The target is V-type ATP synthase subunit F from Candidatus Altarchaeales: MVKICFIGDALTASGLNLVGIKDTHKATEENINEIFEKEKHKEIIVIPNTLYQLVKEKVKKLPSTSIVVALPDANGVGEDKAMKMIEDAIGRKITIKK

The starting minibinder is: SEELNRAILSFFKQNLDLFSDELRDIFADSPEAYDAFVDAIKNVRPVQFDPSVLSKEGIKKLIEIIFIFLQEFRKQVLN

Predicted complex (target, then binder):
């Protein structure tokens, strides 16, 4: 079984919970290091880019079998580049209307 | 809150077709999970499936899709 978690903002955690991804942990800049230490054994760790930057050096120390996915956040740092990275991974351009 | 959850699910329902090919690919080996996922969203209900039926790549792609929806939801609905 693949062990995956999300560590990040409440909205994304809620959305993931609604689609069946339950291992989610609400985090802020103040507690991200503590939460990351507890969850770093997971095989896939999904974390918004802003919080990722605060634990980036810890991520470098993880074994190569761990995958950390830094998602773009709504507050803009890397947002356009990260959207293109996701589109490249999916293999198509994505436009959401309305 | 329950109101927020319903708004999120309604937004997913409204835009589900944009990712139909990707969702079919993600769930290619798990057609029962695909049907459960799509049915729940179409009925504006939380999805109940076991994510362990998906590969690591499938889980990653699903999370990326949900994140795109939530970023657009934040922009278009919560503003």
């Amino acid at each position: 079984m693949v062990k995956i978690c999300f560590i990040g903002d409440a909205l994304t955690a809620s959305g993931l919970n609604l689609v069946g991804i339950k291992d989610t942990h609400k985090a802020t800049e103040e507690n991200i290091n503590e939460i990351f230490e507890k969850e770093k054994h997971k095989e896939i760790i999904v974390i918004p880019n802003t919080l990722y930057q605060l634990v980036k050096e810890k991520v470098k120390k993880l074994p190569s079998t761990s995958i950390v996915v830094a998602l773009p956040d709504a507050n803009g740092v890397g947002e356009d580049k990260a959207m293109k990275m996701i589109e490249d991974a999916i293999g198509r351009k994505i436009t959401i209307k309305k | 809150s329950e109101e927020l959850n319903r708004a999120i699910l309604s937004f997913f329902k409204q835009n589900l077709d944009l990712f139909s090919d990707e969702l079919r690919d993600i769930f290619a080996d798990s057609p029962e999970a695909y049907d459960a996922f799509v049915d729940a969203i179409k009925n504006v209900r939380p999805v109940q499936f076991d994510p362990s039926v998906l590969s690591k790549e499938g889980i990653k792609k699903l999370i990326e899709i949900i994140f795109i929806f939530l970023q657009e939801f934040r922009k278009q609905v919560l503003n």

Every structure and binding outcome here is computed rather than measured.

## Step 1: Leucine to tyrosine

Binder Leu9, in helix 1, rests against target Leu18. Does p.Leu9Tyr make the binder less sticky? Yes, it is predicted to be far less sticky, so the starting design remains the current lead.

Tyr9 still meets Leu18, but binder Pro46 loses that same partner, and packing against target Met1 and Arg92 disappears. The bigger ring may crowd the site.

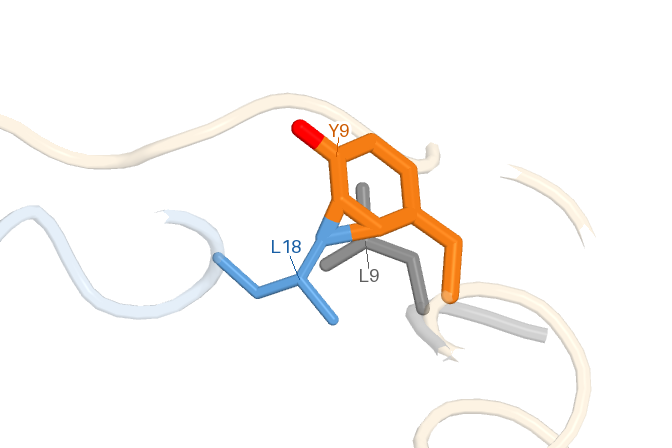
Binder p.Leu9Tyr beside target Leu18, with the old side chain gray, the new one orange and the target blue. In every panel, a dashed line is a polar contact in that particular model; a bond that most other predictions lack is treated as absent in the text.

## Step 2: Reversing a charge

Binder Lys60, in helix 3, lies against target Val69. Is the p.Lys60Asp variant a stronger binder than the current lead, or a weaker one? A weaker one, by prediction.

Asp60 only grazes target Val46 and Val69. Some packing appears elsewhere, but binder Glu22 loses its salt bridge to target Arg92. Lysine's long hydrocarbon stem probably suits this greasy patch better than a short acid does.

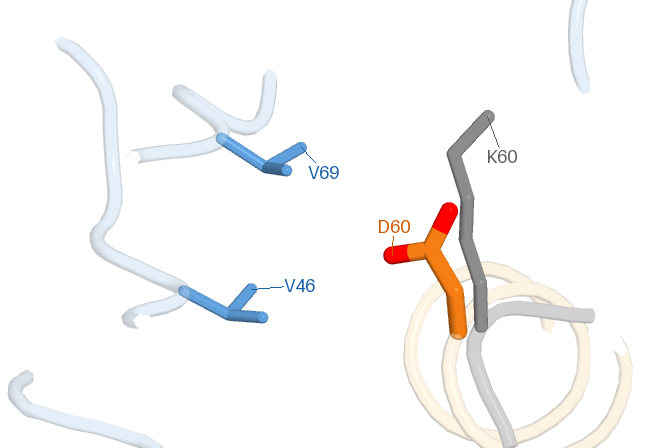
Binder p.Lys60Asp with target Val46 and Val69.

## Step 3: Glutamate to lysine

Further along helix 3, binder Glu72 touches target Ile96. If the binder carried p.Glu72Lys, would binding get stronger? No, predicted binding stays about the same, and the mutation is not kept.

Lys72 also reaches Ile96, suggesting that a long side chain of either charge can serve here.

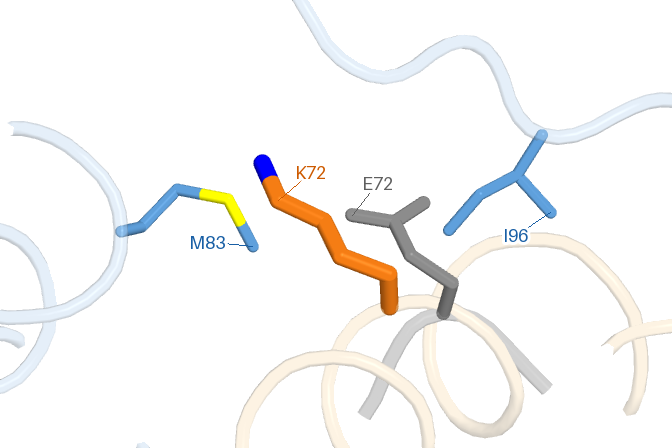
Binder p.Glu72Lys with target Met83 and Ile96.

## Step 4: A loop proline

Binder Pro46 sits in a loop against target Leu18. Would p.Pro46Met help or hurt? Neither, really: the computed interaction is similar, and proline stays.

Met46 keeps the Leu18 contact, so proline's rigid ring seems unnecessary when another nonpolar side chain takes its place.

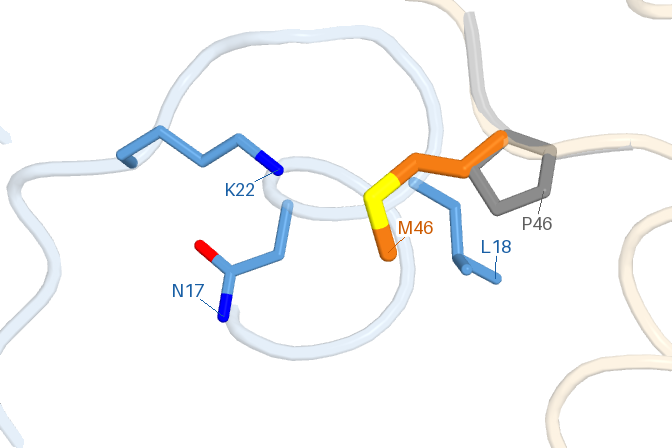
Binder p.Pro46Met with target Asn17, Leu18 and Lys22.

## Step 5: Three mutations in helix 3

Binder Glu64 touches target Ile86, binder Leu70 covers target Leu11, Thr12 and Gly15, and binder Glu72 meets target Ile96. Do p.Glu64Arg, p.Leu70Lys and p.Glu72Ile together compromise recognition? Yes, predicted recognition suffers badly.

The complex cannot be modelled reliably, so the new contacts are unknown. Burying a charge at position 70 is a plausible cause, but no mutation is tested alone.

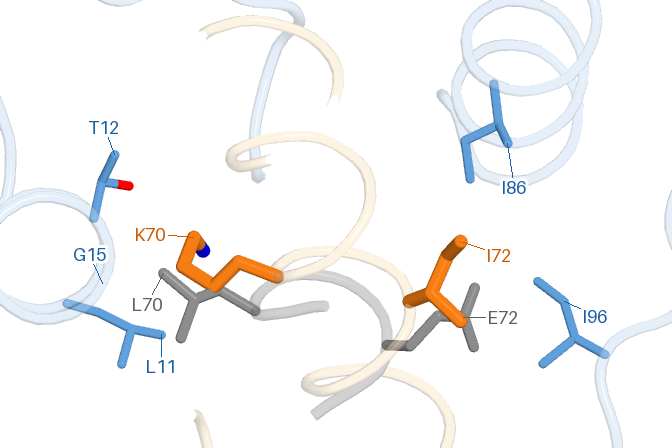
Binder p.Leu70Lys and p.Glu72Ile with target Leu11, Thr12, Gly15, Ile86 and Ile96.

## Step 6: Changes in two helices

Binder Asn5, in helix 1, touches target Leu18. In helix 3, binder Glu64 meets target Ile86, and binder Phe67 lies on target Leu71 and Pro72. Is it fair to claim that p.Asn5Asp, p.Glu64Gln and p.Phe67Ala make a better binder? No, it is predicted to be about equal, and the current lead stands.

Asp5 retains Leu18, Gln64 merely brushes the target, and Ala67 keeps Leu71. In this combination, at least, the aromatic ring looks dispensable.

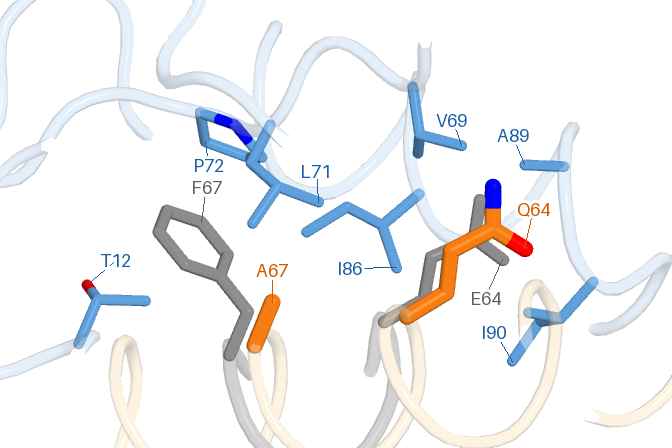
Binder p.Phe67Ala and p.Glu64Gln with target residues including Val69, Leu71, Pro72 and Ile86.

## Step 7: A shorter acid

Binder Glu72, which reaches target Ile96, is shortened by one carbon in p.Glu72Asp. Does the binder become less sticky? Yes, much less, according to the prediction.

Asp72 has no lasting target contact, the binder shifts, and packing against target Ile86, Arg92 and Ile94 is lost. Since lysine is tolerated here, reach appears to matter more than charge.

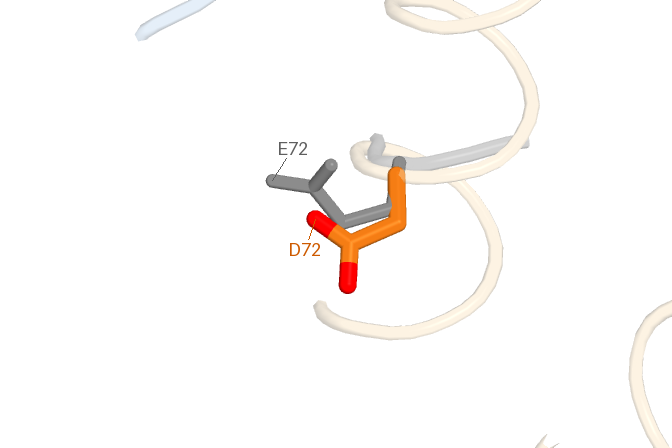
Binder p.Glu72Asp, with no target residue near enough to draw.

## Step 8: Valine to leucine

In the binder's loop, Val47 makes a backbone-to-backbone hydrogen bond with target Leu18 and nestles against target Val19. Does p.Val47Leu give a stronger or a weaker binder? A weaker one is predicted.

Leu47 preserves both interactions, while binder Ile63 loses target Ile4. That contact also vanishes harmlessly in step 6, so the contacts leave this result unexplained.

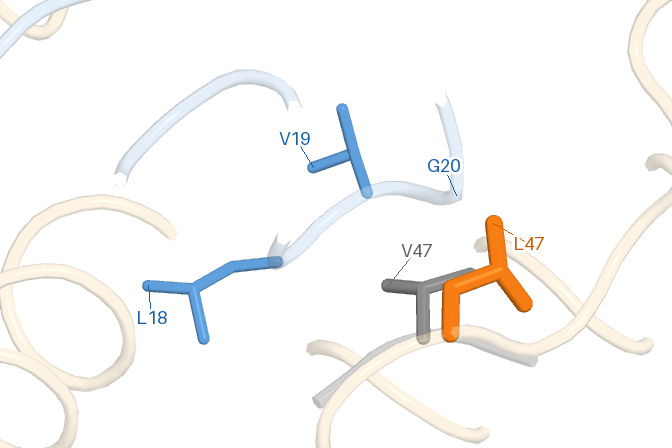
Binder p.Val47Leu with target Leu18, Val19 and Gly20.

## Step 9: A ring in helix 1

Binder Phe19 leans on target Ile94 and Ile96. With p.Phe19Val, would binding get stronger? No, it is expected to stay about the same, and the current lead is unchanged.

Val19 makes no consistent contact with the target, which suggests that the ring's packing near the target's C-terminus contributes little.

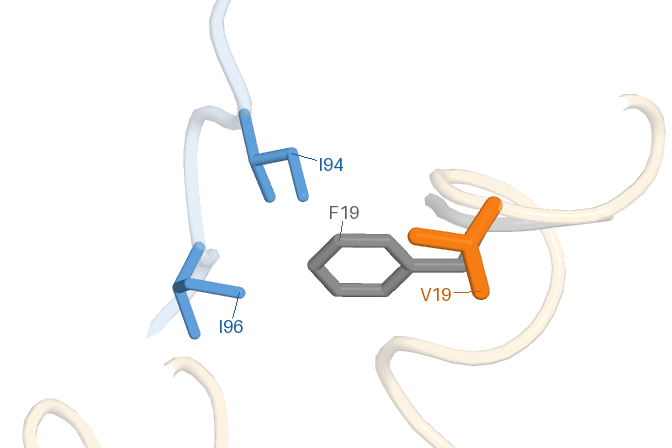
Binder p.Phe19Val with target Ile94 and Ile96.

## Step 10: Phenylalanine to glycine

Binder Phe67 presses on target Leu71 and Pro72, and p.Phe67Gly removes its side chain entirely. Would that help or hurt? It helps predicted binding, and this variant becomes the current lead.

Gly67 hardly touches either residue, while binder Gln71 now reaches target Pro72 and binder Ile63 gives up some packing. Glycine usually destabilizes helices, but removing the ring may let helix 3 settle more comfortably on the target. Alanine's neutral result in step 6 is hard to compare, since other mutations accompany it.

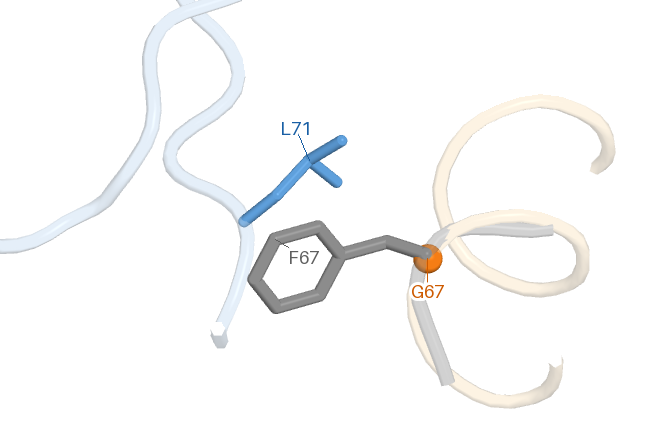
Binder p.Phe67Gly with target Leu71.

## Step 11: Two leucines and a lysine

Binder Lys56, in helix 3, forms a salt bridge with target Glu43, hydrogen-bonds to the backbone of target Thr65, and touches target Ile44 and Ile67. Binder Leu9 meets target Leu18, and binder Leu78 skims target Leu11. Do p.Leu9Val, p.Lys56Tyr and p.Leu78Ile compromise recognition? Yes, predicted recognition drops sharply.

Val9 and Ile78 keep their partners. Tyr56 lies against target Val2 and Ile67 but makes neither polar interaction. That loss is a likely cause, although the three effects cannot be separated.

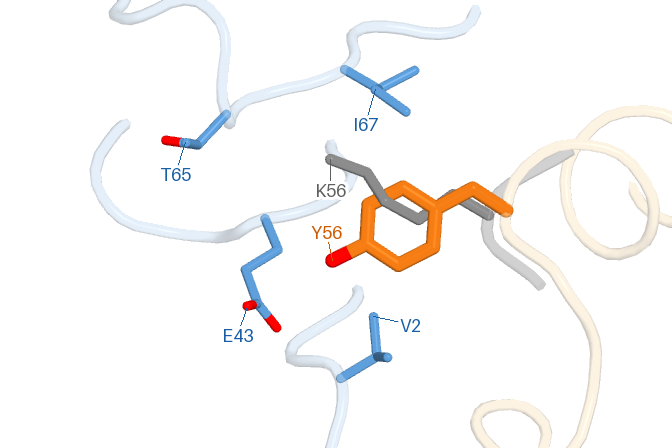
Binder p.Lys56Tyr with target Val2, Glu43, Thr65 and Ile67.

## Step 12: Glutamine to valine

Binder Gln71, in helix 3, rests on target Pro72. Suppose someone claims that p.Gln71Val binds better: should we agree? Yes, it is predicted to bind better, and it joins Gly67 in the current lead.

Val71 contacts both Pro72 and Asp73 of the target. A compact nonpolar side chain probably fits this target loop more snugly than a flexible amide.

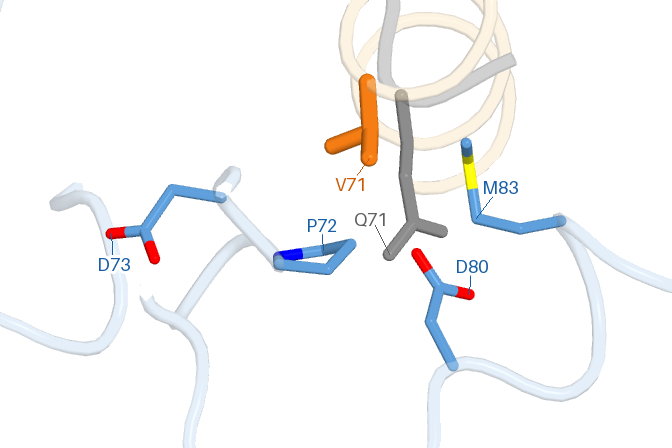
Binder p.Gln71Val with target Pro72, Asp73, Asp80 and Met83.

## Step 13: A loop serine

Binder Ser52 hydrogen-bonds to the backbone of target Val2. Is the p.Ser52Tyr variant less sticky? Yes, its modelled binding is weaker.

Tyr52 lies against target Met1 and Val2, but the hydrogen bond is gone. The added packing apparently fails to replace a small, well-placed polar group.

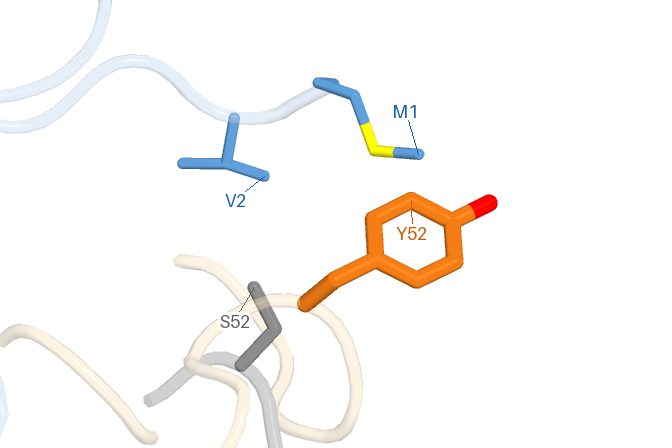
Binder p.Ser52Tyr with target Met1 and Val2.

## Step 14: Two tyrosines and a glutamine

In the current lead's helix 1, Phe12 touches target Val19 and Phe19 touches target Ile86. Binder Glu57, in helix 3, has no stable partner. Do p.Phe12Tyr, p.Phe19Tyr and p.Glu57Gln give a stronger or a weaker binder? A stronger one, by prediction, and all three carry forward.

Tyr12 keeps Val19 and adds packing and a hydrogen bond to the backbone of target Gly15. Tyr19 has no persistent contact, Gln57 brushes target Ile67, and binder Pro51 gains target Ile21. The new hydrogen bond is an appealing explanation, but no variant isolates it.

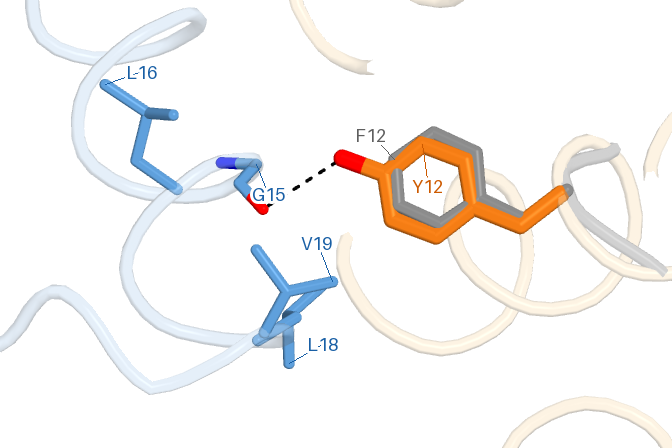
Binder p.Phe12Tyr with target Gly15, Leu16, Leu18 and Val19.

## Step 15: The middle of helix 3

Binder Ile63 contacts target Leu16, Val46 and Leu71, binder Glu64 grazes target Val69 and Leu71, and binder Ile66 meets target Leu16 and Val19. If the binder carried p.Ile63Leu, p.Glu64Lys and p.Ile66Pro, would binding strengthen? No, it is predicted to weaken greatly instead.

No trustworthy arrangement of the complex emerges. Proline cannot donate a backbone hydrogen bond and may disrupt the helix, though the other mutations could contribute.

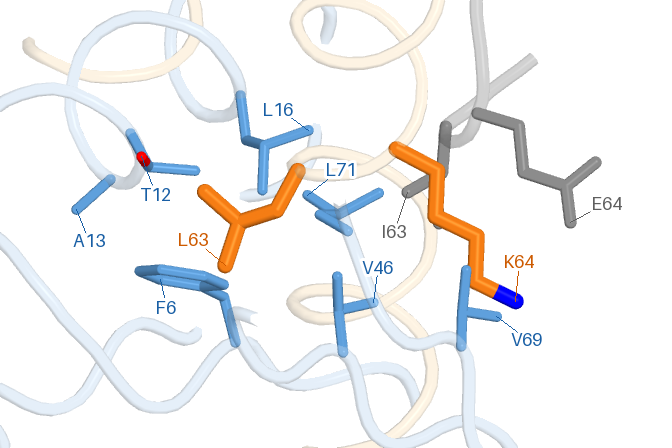
Binder p.Ile63Leu and p.Glu64Lys, laid onto the earlier pose, with target residues including Leu16, Val46, Val69 and Leu71.

## Step 16: Three branched side chains

Binder Val47 holds target Leu18 and Val19. In helix 3, binder Ile59 touches target Val2, Ile4 and Ile44, and binder Ile66 touches target Leu16 and Val19. Would p.Val47Ser, p.Ile59Leu and p.Ile66Leu help or hurt? They hurt the computed interaction.

Ser47 adds a backbone hydrogen bond with target Gly20, Leu66 keeps its partners, and Leu59 loses Val2. Some packing appears elsewhere, but binder Ser52 loses its hydrogen bond, and binder Pro51 and Val71 lose contacts. The original side chains, branched near the backbone, may fit better, though their individual roles are unresolved.

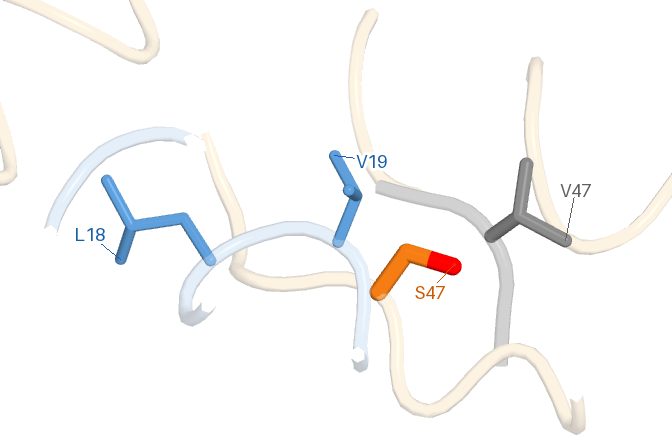
Binder p.Val47Ser with target Leu18 and Val19.

## Step 17: Arginine to glutamine

Binder Arg74, in helix 3, forms a salt bridge with target Asp9, hydrogen-bonds to target Thr12 and leans on target Leu11. Does p.Arg74Gln compromise recognition? No, predicted recognition is essentially unaffected, and arginine stays.

Gln74 loses both polar interactions but touches target Leu11 and Ala74. New contacts elsewhere, with target Met83, Arg92 and Ile94, may compensate, or the salt bridge may simply be worth little.

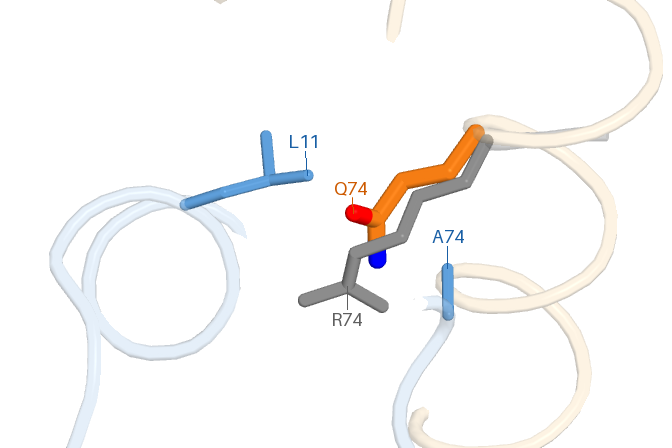
Binder p.Arg74Gln with target Leu11 and Ala74.

## What this target wants

The best design carries p.Phe12Tyr, p.Phe19Tyr, p.Glu57Gln, p.Phe67Gly and p.Gln71Val. It has a confidently modelled interface and is predicted to bind far better than the start.

Its sequence is: SEELNRAILSFYKQNLDLYSDELRDIFADSPEAYDAFVDAIKNVRPVQFDPSVLSKQGIKKLIEIIGIFLVEFRKQVLN

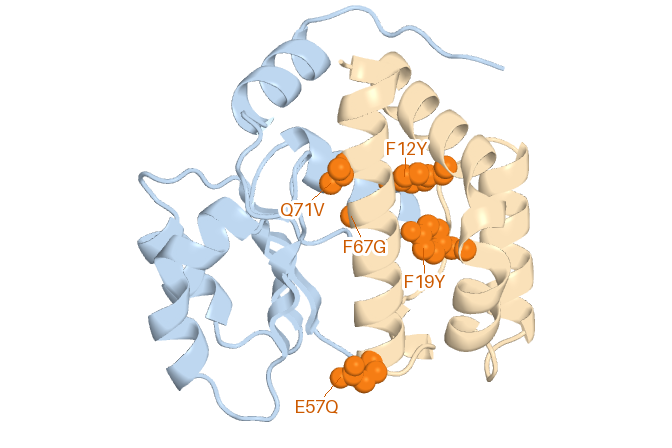
The final complex, with the target pale blue, the binder pale orange and the side chains that differ from the start as orange spheres.

The predictions favor a largely nonpolar binding face. Binder Ile8, Leu9, Tyr12, Val47, Ile66 and Leu70 gather around the target helix bearing Gly15, Leu16, Leu18 and Val19, while binder Ile59 and Ile63 reach the neighboring strands. Opposite target Leu71 and Pro72, small side chains are favored: glycine at binder position 67 and valine at 71.

They also favor serine at binder position 52 and lysine over aspartate at 60. Binder Lys56, with its salt bridge, and Tyr12, with its bond to the target backbone, look useful too, though that evidence comes from combined mutations. Binder positions 19, 46 and 74 tolerate the substitutions tried.

On the binder, the predictions argue against tyrosine at 9 or 52, leucine at 47, and a short acid at 60 or 72. Less certainly, they discourage a charge at 70 or a proline within helix 3.